Mutations in an antibody Fv against ThiS

Target, the bacterial sulfur carrier protein ThiS: MKLTINGEAREVDKVNTVGELLPALGLDARQVVVELNQAVIKRNDVDQTPIHENDCLEILRFVGGG

Starting Fv: VH: QVQLQESGPGLVKPSETLSLTCTVSGGSIEGGLYSWGWIRQPPGKGLEWIGSIFFDDLTSYNPSLKSRVTISVDTSKNQFSLKMNSMTAADTAVYYCARLELTPSAGRPNTLEAHIDYWGQGTLVTVSS VL: QSALTQPPSVSGAPGQRVAISCTGSSANIGAGYDVHWYQQLPRTAPKLLIYGNSKRPSGVPDRFSGSQSGTSASLVITGLQPEDEADYFCQSYDDSLDATVFGTGTKVTVL

Structure prediction before any mutation:
Amino acid sequence: MKLTINGEAREVDKVNTVGELLPALGLDARQVVVELNQAVIKRNDVDQTPIHENDCLEILRFVGGG
Amino acid sequence: QVQLQESGPGLVKPSETLSLTCTVSGGSIEGGLYSWGWIRQPPGKGLEWIGSIFFDDLTSYNPSLKSRVTISVDTSKNQFSLKMNSMTAADTAVYYCARLELTPSAGRPNTLEAHIDYWGQGTLVTVSS
Amino acid sequence: QSALTQPPSVSGAPGQRVAISCTGSSANIGAGYDVHWYQQLPRTAPKLLIYGNSKRPSGVPDRFSGSQSGTSASLVITGLQPEDEADYFCQSYDDSLDATVFGTGTKVTVL
């Protein structure tokens, strides 16, 4: 499936949710902030948040009391 | 204008638990790229980060304090809290609550860094027998 | 042994320029983490002065400026005024400590 991640077009193996995408990218929801189509996703919602073809994600690490 | 106010006892006996609450007014604790934190300052000394919490309950703690610190959030009351077990005289300090704003790092790609954009007034906590 | 070291004090006459260093290491400023600065007026809470190395929040006069190079950062106050007499702290993140770290603090005295 095709996604835009951090401003770059990427082709990834098909996943259904944000909760499936993060491990496929080698990421842990506890270490990042995720915006899906400009909406911040609650960490408890990642397994219920669907991903569709051509979705735009910003996936950012945080430090310093984040 | 966001304002933060600490509340809790000013005197704690050695070995007991400190419990402080921060009330947020002029803005919501939910939403945005913010976390909510506690910092302390022993009298006449520097600042020490204790920890922080996002509104969705994700916490970060100073590793040197982590074993005895719990930070919690109550979004329905627009409050967050600090509990610190096993207090000693070395824990005597002014305790500040704070809003931490996450902004893009200049030097690290795909990274947000926290700085403190609003501080509470501070409350002195004395640990004395 | 502080992760961020500052001079204990600096002084200047009104109208002069003072600079406050924040000396870090490859584990913090040298790893690319930003430096933030706080002003603490006597007997008050700290307030944000500079974030992201050099950005001023609304309401901070442009006579305050910040910069970063290598493993160190600097806060510069030009046109020093009596109300600038305060303690100043830098802040960054340290990879080896896995923690937010504050500088040792600098007292600015206006002569």
């Amino acid at each position: 499936m095709k996604l835009t991640i951090n401003g770059e077009a990427r082709e990834v193996d098909k996943v259904n949710t944000v909760g499936e995408l993060l491990p496929a990218l080698g990421l842990d929801a506890r270490q990042v902030v995720v915006e899906l189509n400009q909406a911040v996703i609650k960490r408890n919602d990642v397994d219920q948040t669907p991903i569709h073809e051509n979705d735009c994600l910003e996936i950012l690490r945080f430090v310093g009391g984040g | 204008q966001v304002q933060l106010q600490e509340s809790g006892p000013g005197l704690v006996k050695p070995s007991e638990t400190l419990s402080l609450t921060c009330t947020v007014s002029g803005g919501s604790i939910e939403g945005g790229l913010y976390s909510w934190g506690w910092i302390r300052q022993p009298p006449g000394k520097g600042l020490e980060w204790i920890g922080s919490i996002f509104f969705d309950d994700l916490t970060s703690y100073n590793p040197s304090l982590k074993s005895r610190v719990t930070i919690s959030v109550d979004t329905s009351k627009n409050q967050f809290s600090l509990k610190m077990n096993s207090m000693t005289a070395a824990d005597t300090a002014v305790y500040y609550c704070a809003r931490l704003e996450l902004t893009p790092s200049a030097g690290r790609p795909n990274t947000l860094e926290a700085h403190i954009d609003y501080w509470g007034q501070g409350t002195l906590v004395t640990v004395s027998s | 042994q502080s992760a961020l070291t500052q001079p204990p004090s600096v002084s200047g006459a009104p109208g002069q320029r003072v600079a406050i260093s924040c000396t870090g290491s490859s584990a913090n400023i040298g790893a690319g983490y930003d430096v933030h600065w706080y002003q603490q007026l006597p007997r008050t809470a700290p307030k944000l002065l500079i974030y992201g190395n050099s950005k001023r929040p609304s309401g901070v006069p442009d006579r305050f400026s910040g910069s970063q190079s290598g493993t160190s950062a600097s806060l510069v106050i030009t046109g020093l005024q009596p109300e600038d007499e305060a303690d100043y702290f830098c802040q960054s993140y340290d990879d080896s400590l896995d923690a937010t770290v504050f500088g040792t603090g600098t007292k600015v005295t206006v002569l």

The site runs from target strand residues V33, L60 and R61 into the C-terminal tail, F62 to G66, with a basic flank formed by R30, K42 and R43. Heavy CDR-H3 makes backbone hydrogen bonds to target R61 and V63, CDR-H2 covers the basic flank, and light Y33 and Y93 rest against target V63.

Numbering is sequential along each chain. Antibody residues are always marked heavy or light, and unmarked residues belong to ThiS. The baseline is the best design so far. All structures and binding outcomes here are computed, and none is measured.

Round 1. Introduced into the Fv, heavy L112M lowers the predicted affinity. The CDR-H3 leucine packs against V33, L60 and F62. Methionine keeps the backbone hydrogen bonds to R61 and V63 but trades V33 for R61, and heavy N110 loses N6. Despite new contacts from heavy F54 and F55, the compact, branched leucine seems to fit this hydrophobic patch better.

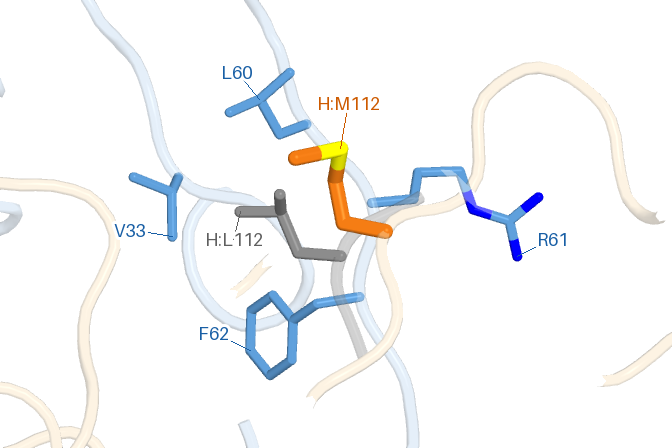
Heavy L112M beside target V33, L60, R61 and F62, with the old side chain gray, the new one orange and target residues blue. Each close-up shows one of several predicted models, with close polar atoms joined by dashes; the description keeps to bonds found in a majority of the models.

Round 2. Heavy S35Q, in CDR-H1, greatly improves predicted binding. Serine hydrogen bonds to the G65 backbone, whereas glutamine only grazes F62, and heavy W49 and S52 also let go of G65. Meanwhile heavy E30 gains a salt bridge to K42, heavy D56 packs against K42, and heavy F54 reaches V33. The benefit is probably indirect, exchanging a hold on the flexible tail for contacts on the body of ThiS. This becomes the baseline.

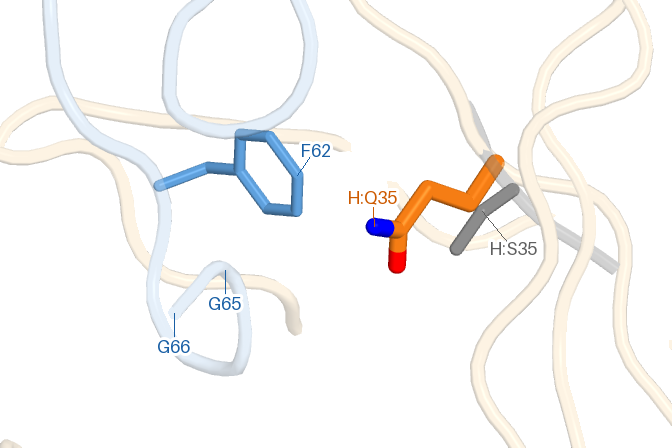
Heavy S35Q with target F62, G65 and G66.

Round 3. With heavy P104L and N110Q, both in CDR-H3, predicted binding comes out stronger than for the baseline. Proline has no stable contact, while leucine settles against L60. Heavy Q110 keeps the backbone hydrogen bond to R61. The added hydrophobic contact is a plausible cause, though neither mutation is tested alone. Both are carried forward.

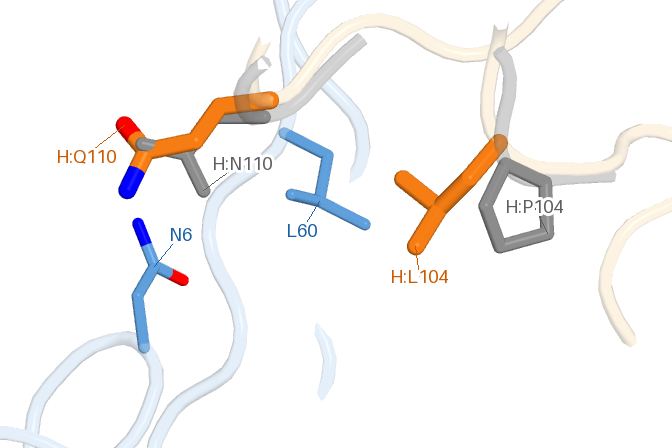
Heavy P104L and N110Q with target N6 and L60.

Round 4. Note on heavy F55N with S60A, both in CDR-H2: predicted binding drops sharply. The phenylalanine lies against V40 and K42, but asparagine only brushes K42 and R43. Next door, heavy D56 loses its packing on both basic residues and its hydrogen bond to the R43 backbone. Heavy A60 adds contact with G64 and G65, apparently too little to offset the loosened flank.

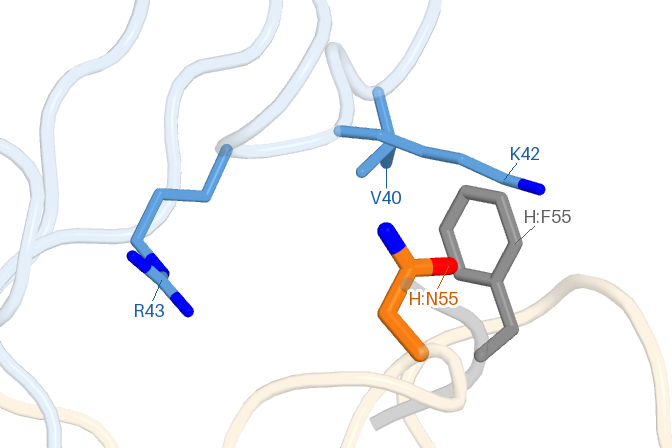
Heavy F55N with target V40, K42 and R43.

Round 5. The variant with heavy Q110N and A114P is predicted to engage ThiS about as strongly as the baseline does. Asparagine retains the backbone bond to R61 and adds contact with L60. Proline skims V63, where alanine has no stable contact. These small CDR-H3 changes appear to count for little, and the baseline stands.

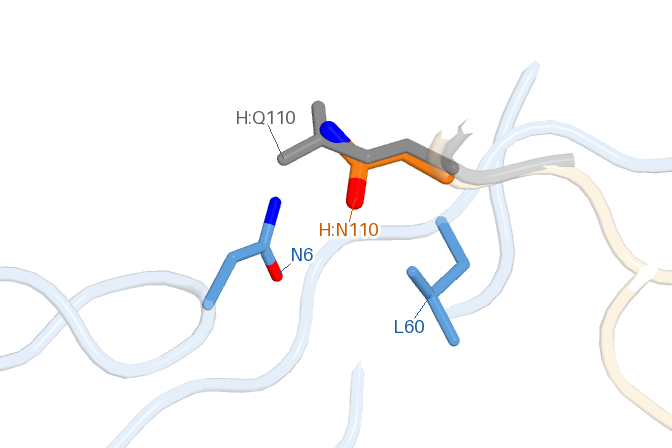
Heavy Q110N with target N6 and L60.

Round 6. Heavy S60T with L104R likely leaves complex formation about where it is. Threonine, like serine, hardly reaches the tail. Arginine keeps the leucine's contact with L60, presumably through its aliphatic stem, and adds a salt bridge to E58, but heavy Q110 loses its bond to R61. Gain and loss may cancel, and the pair is not kept.

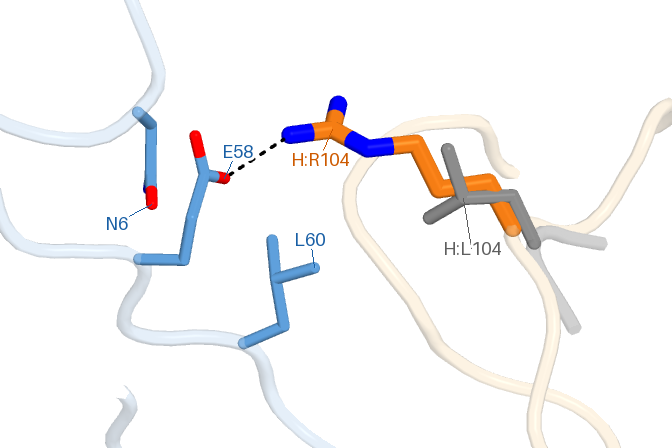
Heavy L104R with target N6, E58 and L60.

Round 7. Introduced alone, heavy A114P leaves the predicted affinity about the same. Proline again makes only a glancing contact with V63, so the loop seems to accept its rigid ring without profiting. Read alongside round 5, this suggests that heavy Q110N is also close to neutral.

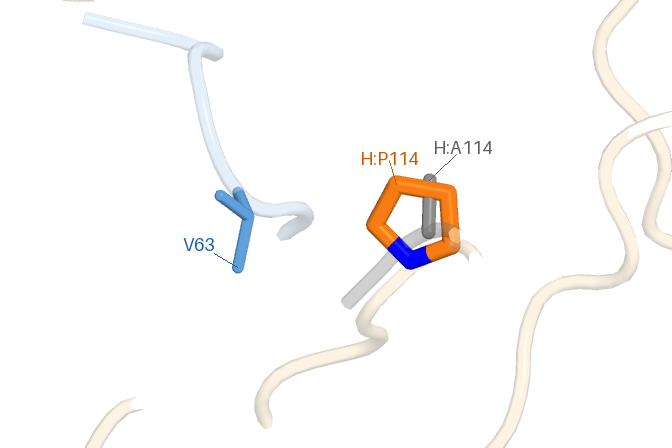
Heavy A114P with target V63.

Round 8. Heavy S60N has no appreciable effect on predicted binding. Serine barely reaches G64, and the longer asparagine makes a hydrogen bond to its backbone. A bond to a flexible glycine tail may only just repay the cost of displacing water and ordering the chain. Serine stays.

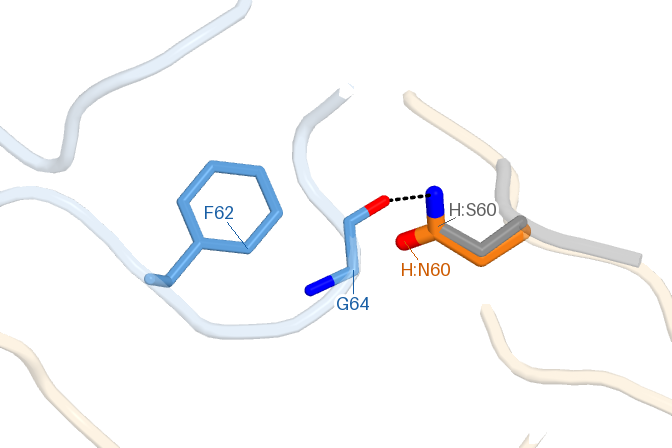
Heavy S60N with target F62 and G64.

Round 9. With heavy F55M and T111I, modelled binding comes out much weaker than for the baseline. Methionine keeps K42 but loses V40, and in CDR-H3 isoleucine contacts R61 where threonine contacts F62. Heavy D56 sheds the same contacts as in round 4. Heavy L33 picks up V40 and heavy D57 forms a salt bridge to R43, but these seem poor substitutes for the original CDR-H2 arrangement.

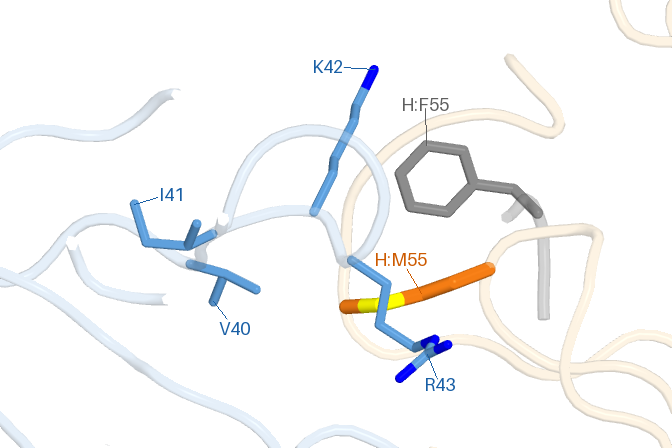
Heavy F55M with target V40, I41, K42 and R43, with the old binder laid onto the new pose.

Round 10. Note on heavy G32E with F54A: predicted binding goes down. In CDR-H1, glutamate reaches far beyond glycine, packing against V40 and K42 and making a salt bridge and a hydrogen bond with R43. Alanine, however, gives up the ring's contacts with V33 and F62, and heavy F55 comes off V40 and K42. The acid suits the basic flank, but it may displace heavy F55 or fail to make up for the missing ring.

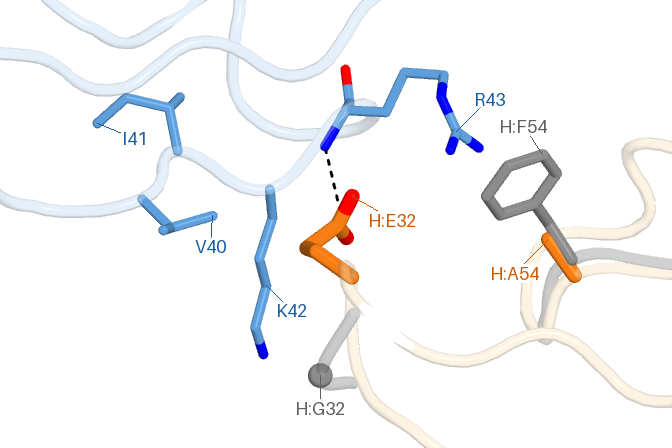
Heavy G32E and F54A with target V40, I41, K42 and R43, with the old binder laid onto the new pose.

Round 11. The variant with heavy F55Y and L58Y is predicted to engage ThiS far less strongly than the baseline does. Heavy Y55 hydrogen bonds to the R43 backbone but leaves V40 and K42. Heavy Y58 keeps the leucine's R30 and F62 contacts, loses R43 and bonds to Q31. The pose shifts, and the contacts gained in round 2 disappear. CDR-H2 probably cannot hold both larger, more polar side chains in its original position.

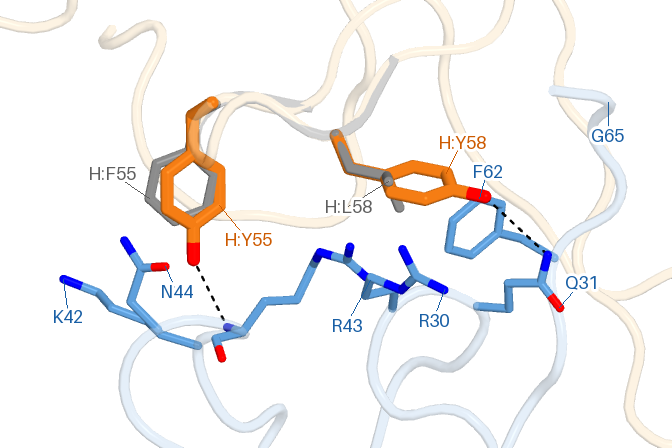
Heavy F55Y and L58Y with target R30, Q31, K42, R43, N44, F62 and G65, with the old binder laid onto the new pose.

Round 12. Heavy F54V with L102F is expected to strongly disfavor complex formation. Valine only grazes F62, whereas the original ring spans V33 and F62. In CDR-H3, heavy F102 packs against F62 in place of a leucine that hardly reaches V33. Heavy E30 and D56 both lose K42. A ring supplied from the other loop does not appear to replace heavy F54, although either mutation could contribute to the loss.

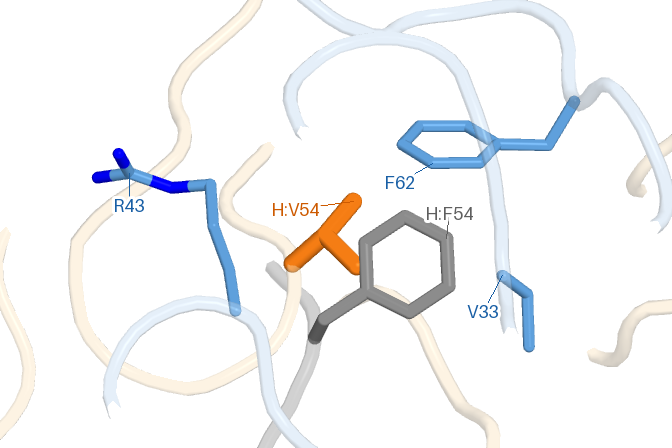
Heavy F54V with target V33, R43 and F62.

Round 13. Introduced together, heavy G107S and Q110N raise the predicted affinity. Heavy position 107 has no stable target contact as glycine or serine. Asparagine keeps the R61 backbone bond and packs against N6, while heavy T111 loses F62. The contacts do not clearly explain the gain. Since heavy Q110N looks neutral earlier, serine may help by restraining CDR-H3, but it is not tested alone. Both enter the baseline.

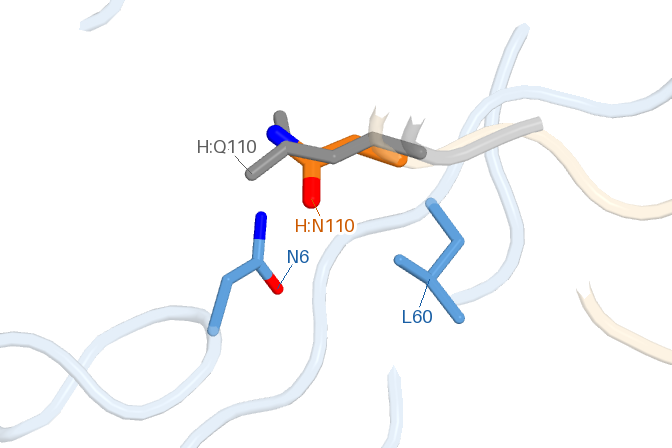
Heavy Q110N with target N6 and L60.

Round 14. Heavy F55M with L58M severely impairs predicted binding. Heavy M58 touches the same R30, R43 and F62 as leucine, while heavy M55 again holds K42 without V40. Heavy D56 loses K42, and heavy L33 loses V33 and E35. The resemblance to round 9 suggests that a flexible chain is a poor stand-in for the flat ring of heavy F55.

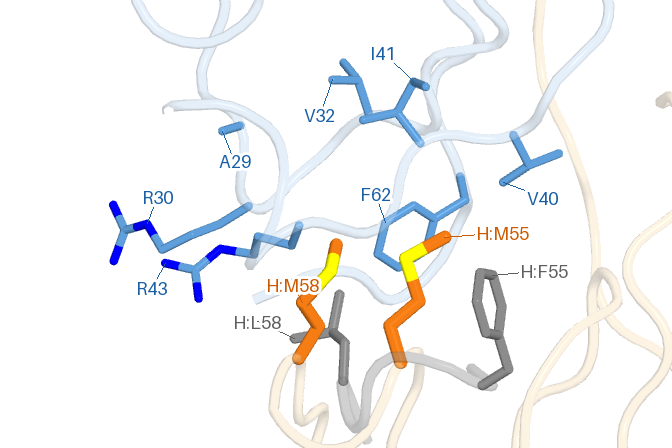
Heavy F55M and L58M with target A29, R30, V32, V40, I41, R43 and F62.

Round 15. With heavy L58S and H115K, predicted binding comes out far below the baseline. Serine makes none of the leucine's contacts with R30, R43 and F62, the pose moves, and the salt bridge from heavy E30 to K42 breaks. Heavy position 115 has no stable contact before or after. Lost nonpolar bulk in CDR-H2 is the simpler explanation, though lysine could affect CDR-H3 indirectly.

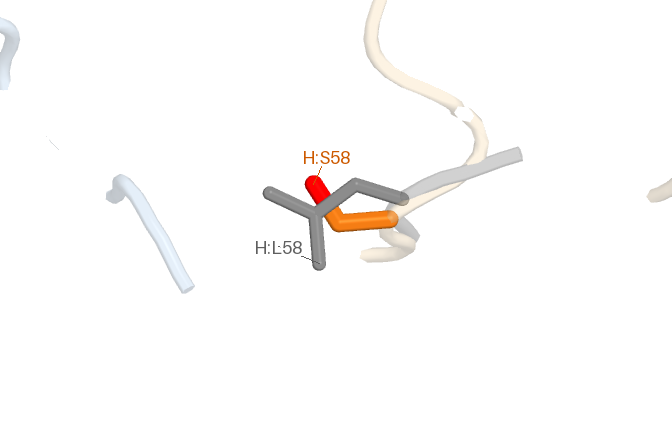
Heavy L58S, with the old binder laid onto the new pose and no target residue close enough to draw.

Round 16. Note on heavy N110D: predicted binding stays put. Aspartate is nearly the same shape as asparagine and keeps both the N6 contact and the R61 hydrogen bond. That bond joins two backbones, which may explain why the added charge matters so little. Asparagine stays.

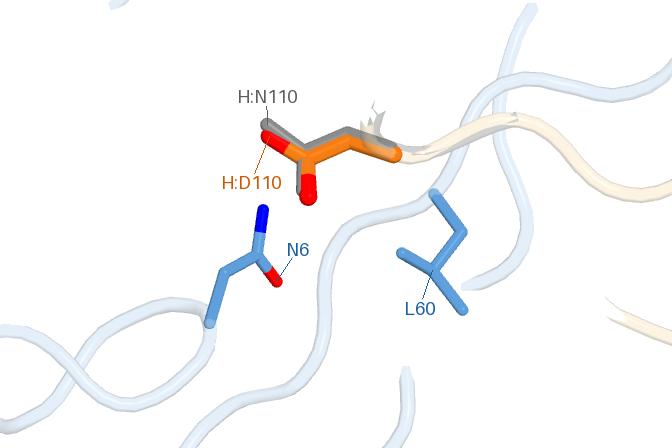
Heavy N110D with target N6 and L60.

Round 17. The variant with heavy S60Y and L102Y is predicted to engage ThiS much more weakly than the baseline does. Both tyrosines replace residues that scarcely meet the target. Heavy Y60 bonds to the R30 backbone and covers G64 and G65, while heavy Y102 packs against F62 and bonds to the V63 backbone. Yet the pose shifts, with heavy F54 losing V33 and heavy F55 losing V40. The added bulk probably pushes these rings out of place.

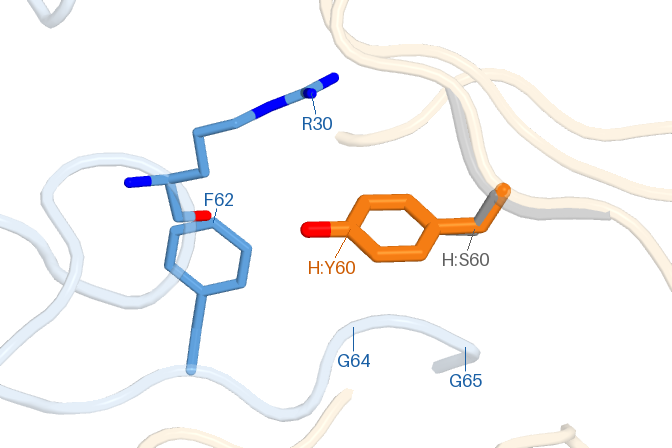
Heavy S60Y with target R30, F62, G64 and G65, with the old binder laid onto the new pose.

Round 18. Heavy G32V with L112F likely disfavors complex formation by a wide margin. Valine packs against V40 and K42, where glycine only skirts V40. Phenylalanine keeps the leucine's partners and backbone bonds, but heavy F54 loses V33 and heavy F55 loses V40. Each enlarged side chain may crowd a neighboring ring off the target, and their effects cannot be separated.

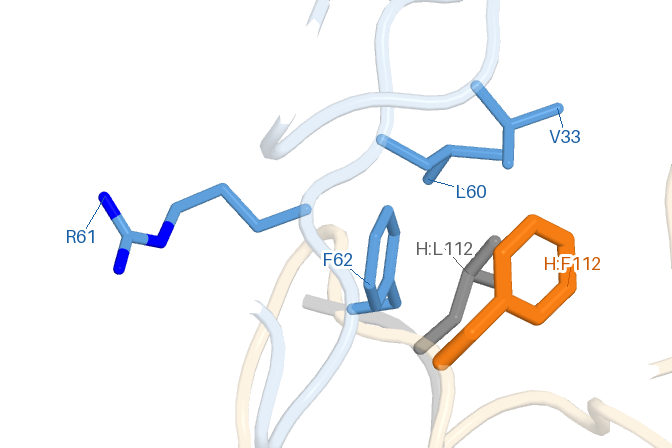
Heavy L112F with target V33, L60, R61 and F62.

The best design is the round 13 baseline, which carries heavy S35Q, P104L and G107S, with heavy N110 restored. Its interface is modelled with confidence, and it is predicted to bind far better than the starting Fv.

Final Fv: VH: QVQLQESGPGLVKPSETLSLTCTVSGGSIEGGLYQWGWIRQPPGKGLEWIGSIFFDDLTSYNPSLKSRVTISVDTSKNQFSLKMNSMTAADTAVYYCARLELTLSASRPNTLEAHIDYWGQGTLVTVSS VL: QSALTQPPSVSGAPGQRVAISCTGSSANIGAGYDVHWYQQLPRTAPKLLIYGNSKRPSGVPDRFSGSQSGTSASLVITGLQPEDEADYFCQSYDDSLDATVFGTGTKVTVL

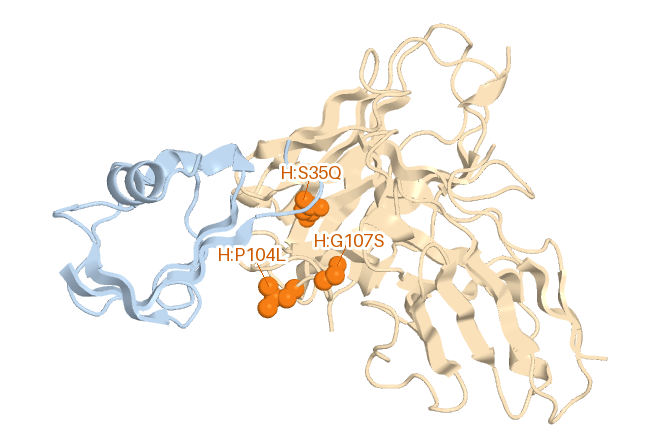
The whole final complex, with ThiS pale blue, the Fv pale orange and side chains that differ from the start as orange spheres.

The predictions favor closely fitting nonpolar side chains over V33, L60 and F62: leucine at heavy 112, phenylalanine at heavy 54, and a chain long enough to reach L60 at heavy 104. Backbone bonds from heavy 110 and 112 hold R61 and V63, and heavy 110 tolerates asparagine, glutamine or aspartate. Light Y33 and Y93 cover V63. At heavy 35, glutamine is strongly preferred to serine, apparently for how it seats the rest of the interface.

On the basic flank, the predictions favor acids beside hydrophobic packing. Heavy E30 pairs with K42 and heavy D56 with R43, heavy F55 lies against V40 and K42, and heavy L58 spans R30, R43 and F62.

The models argue against replacing heavy F54, F55 or L58, and against large rings at heavy 60 and 102 or added bulk at heavy 32, though all of that evidence comes from paired mutations. Extra contacts with the glycine tail bring no predicted gain, and new hydrogen bonds or salt bridges do not appear to pay when they displace the CDR-H2 packing.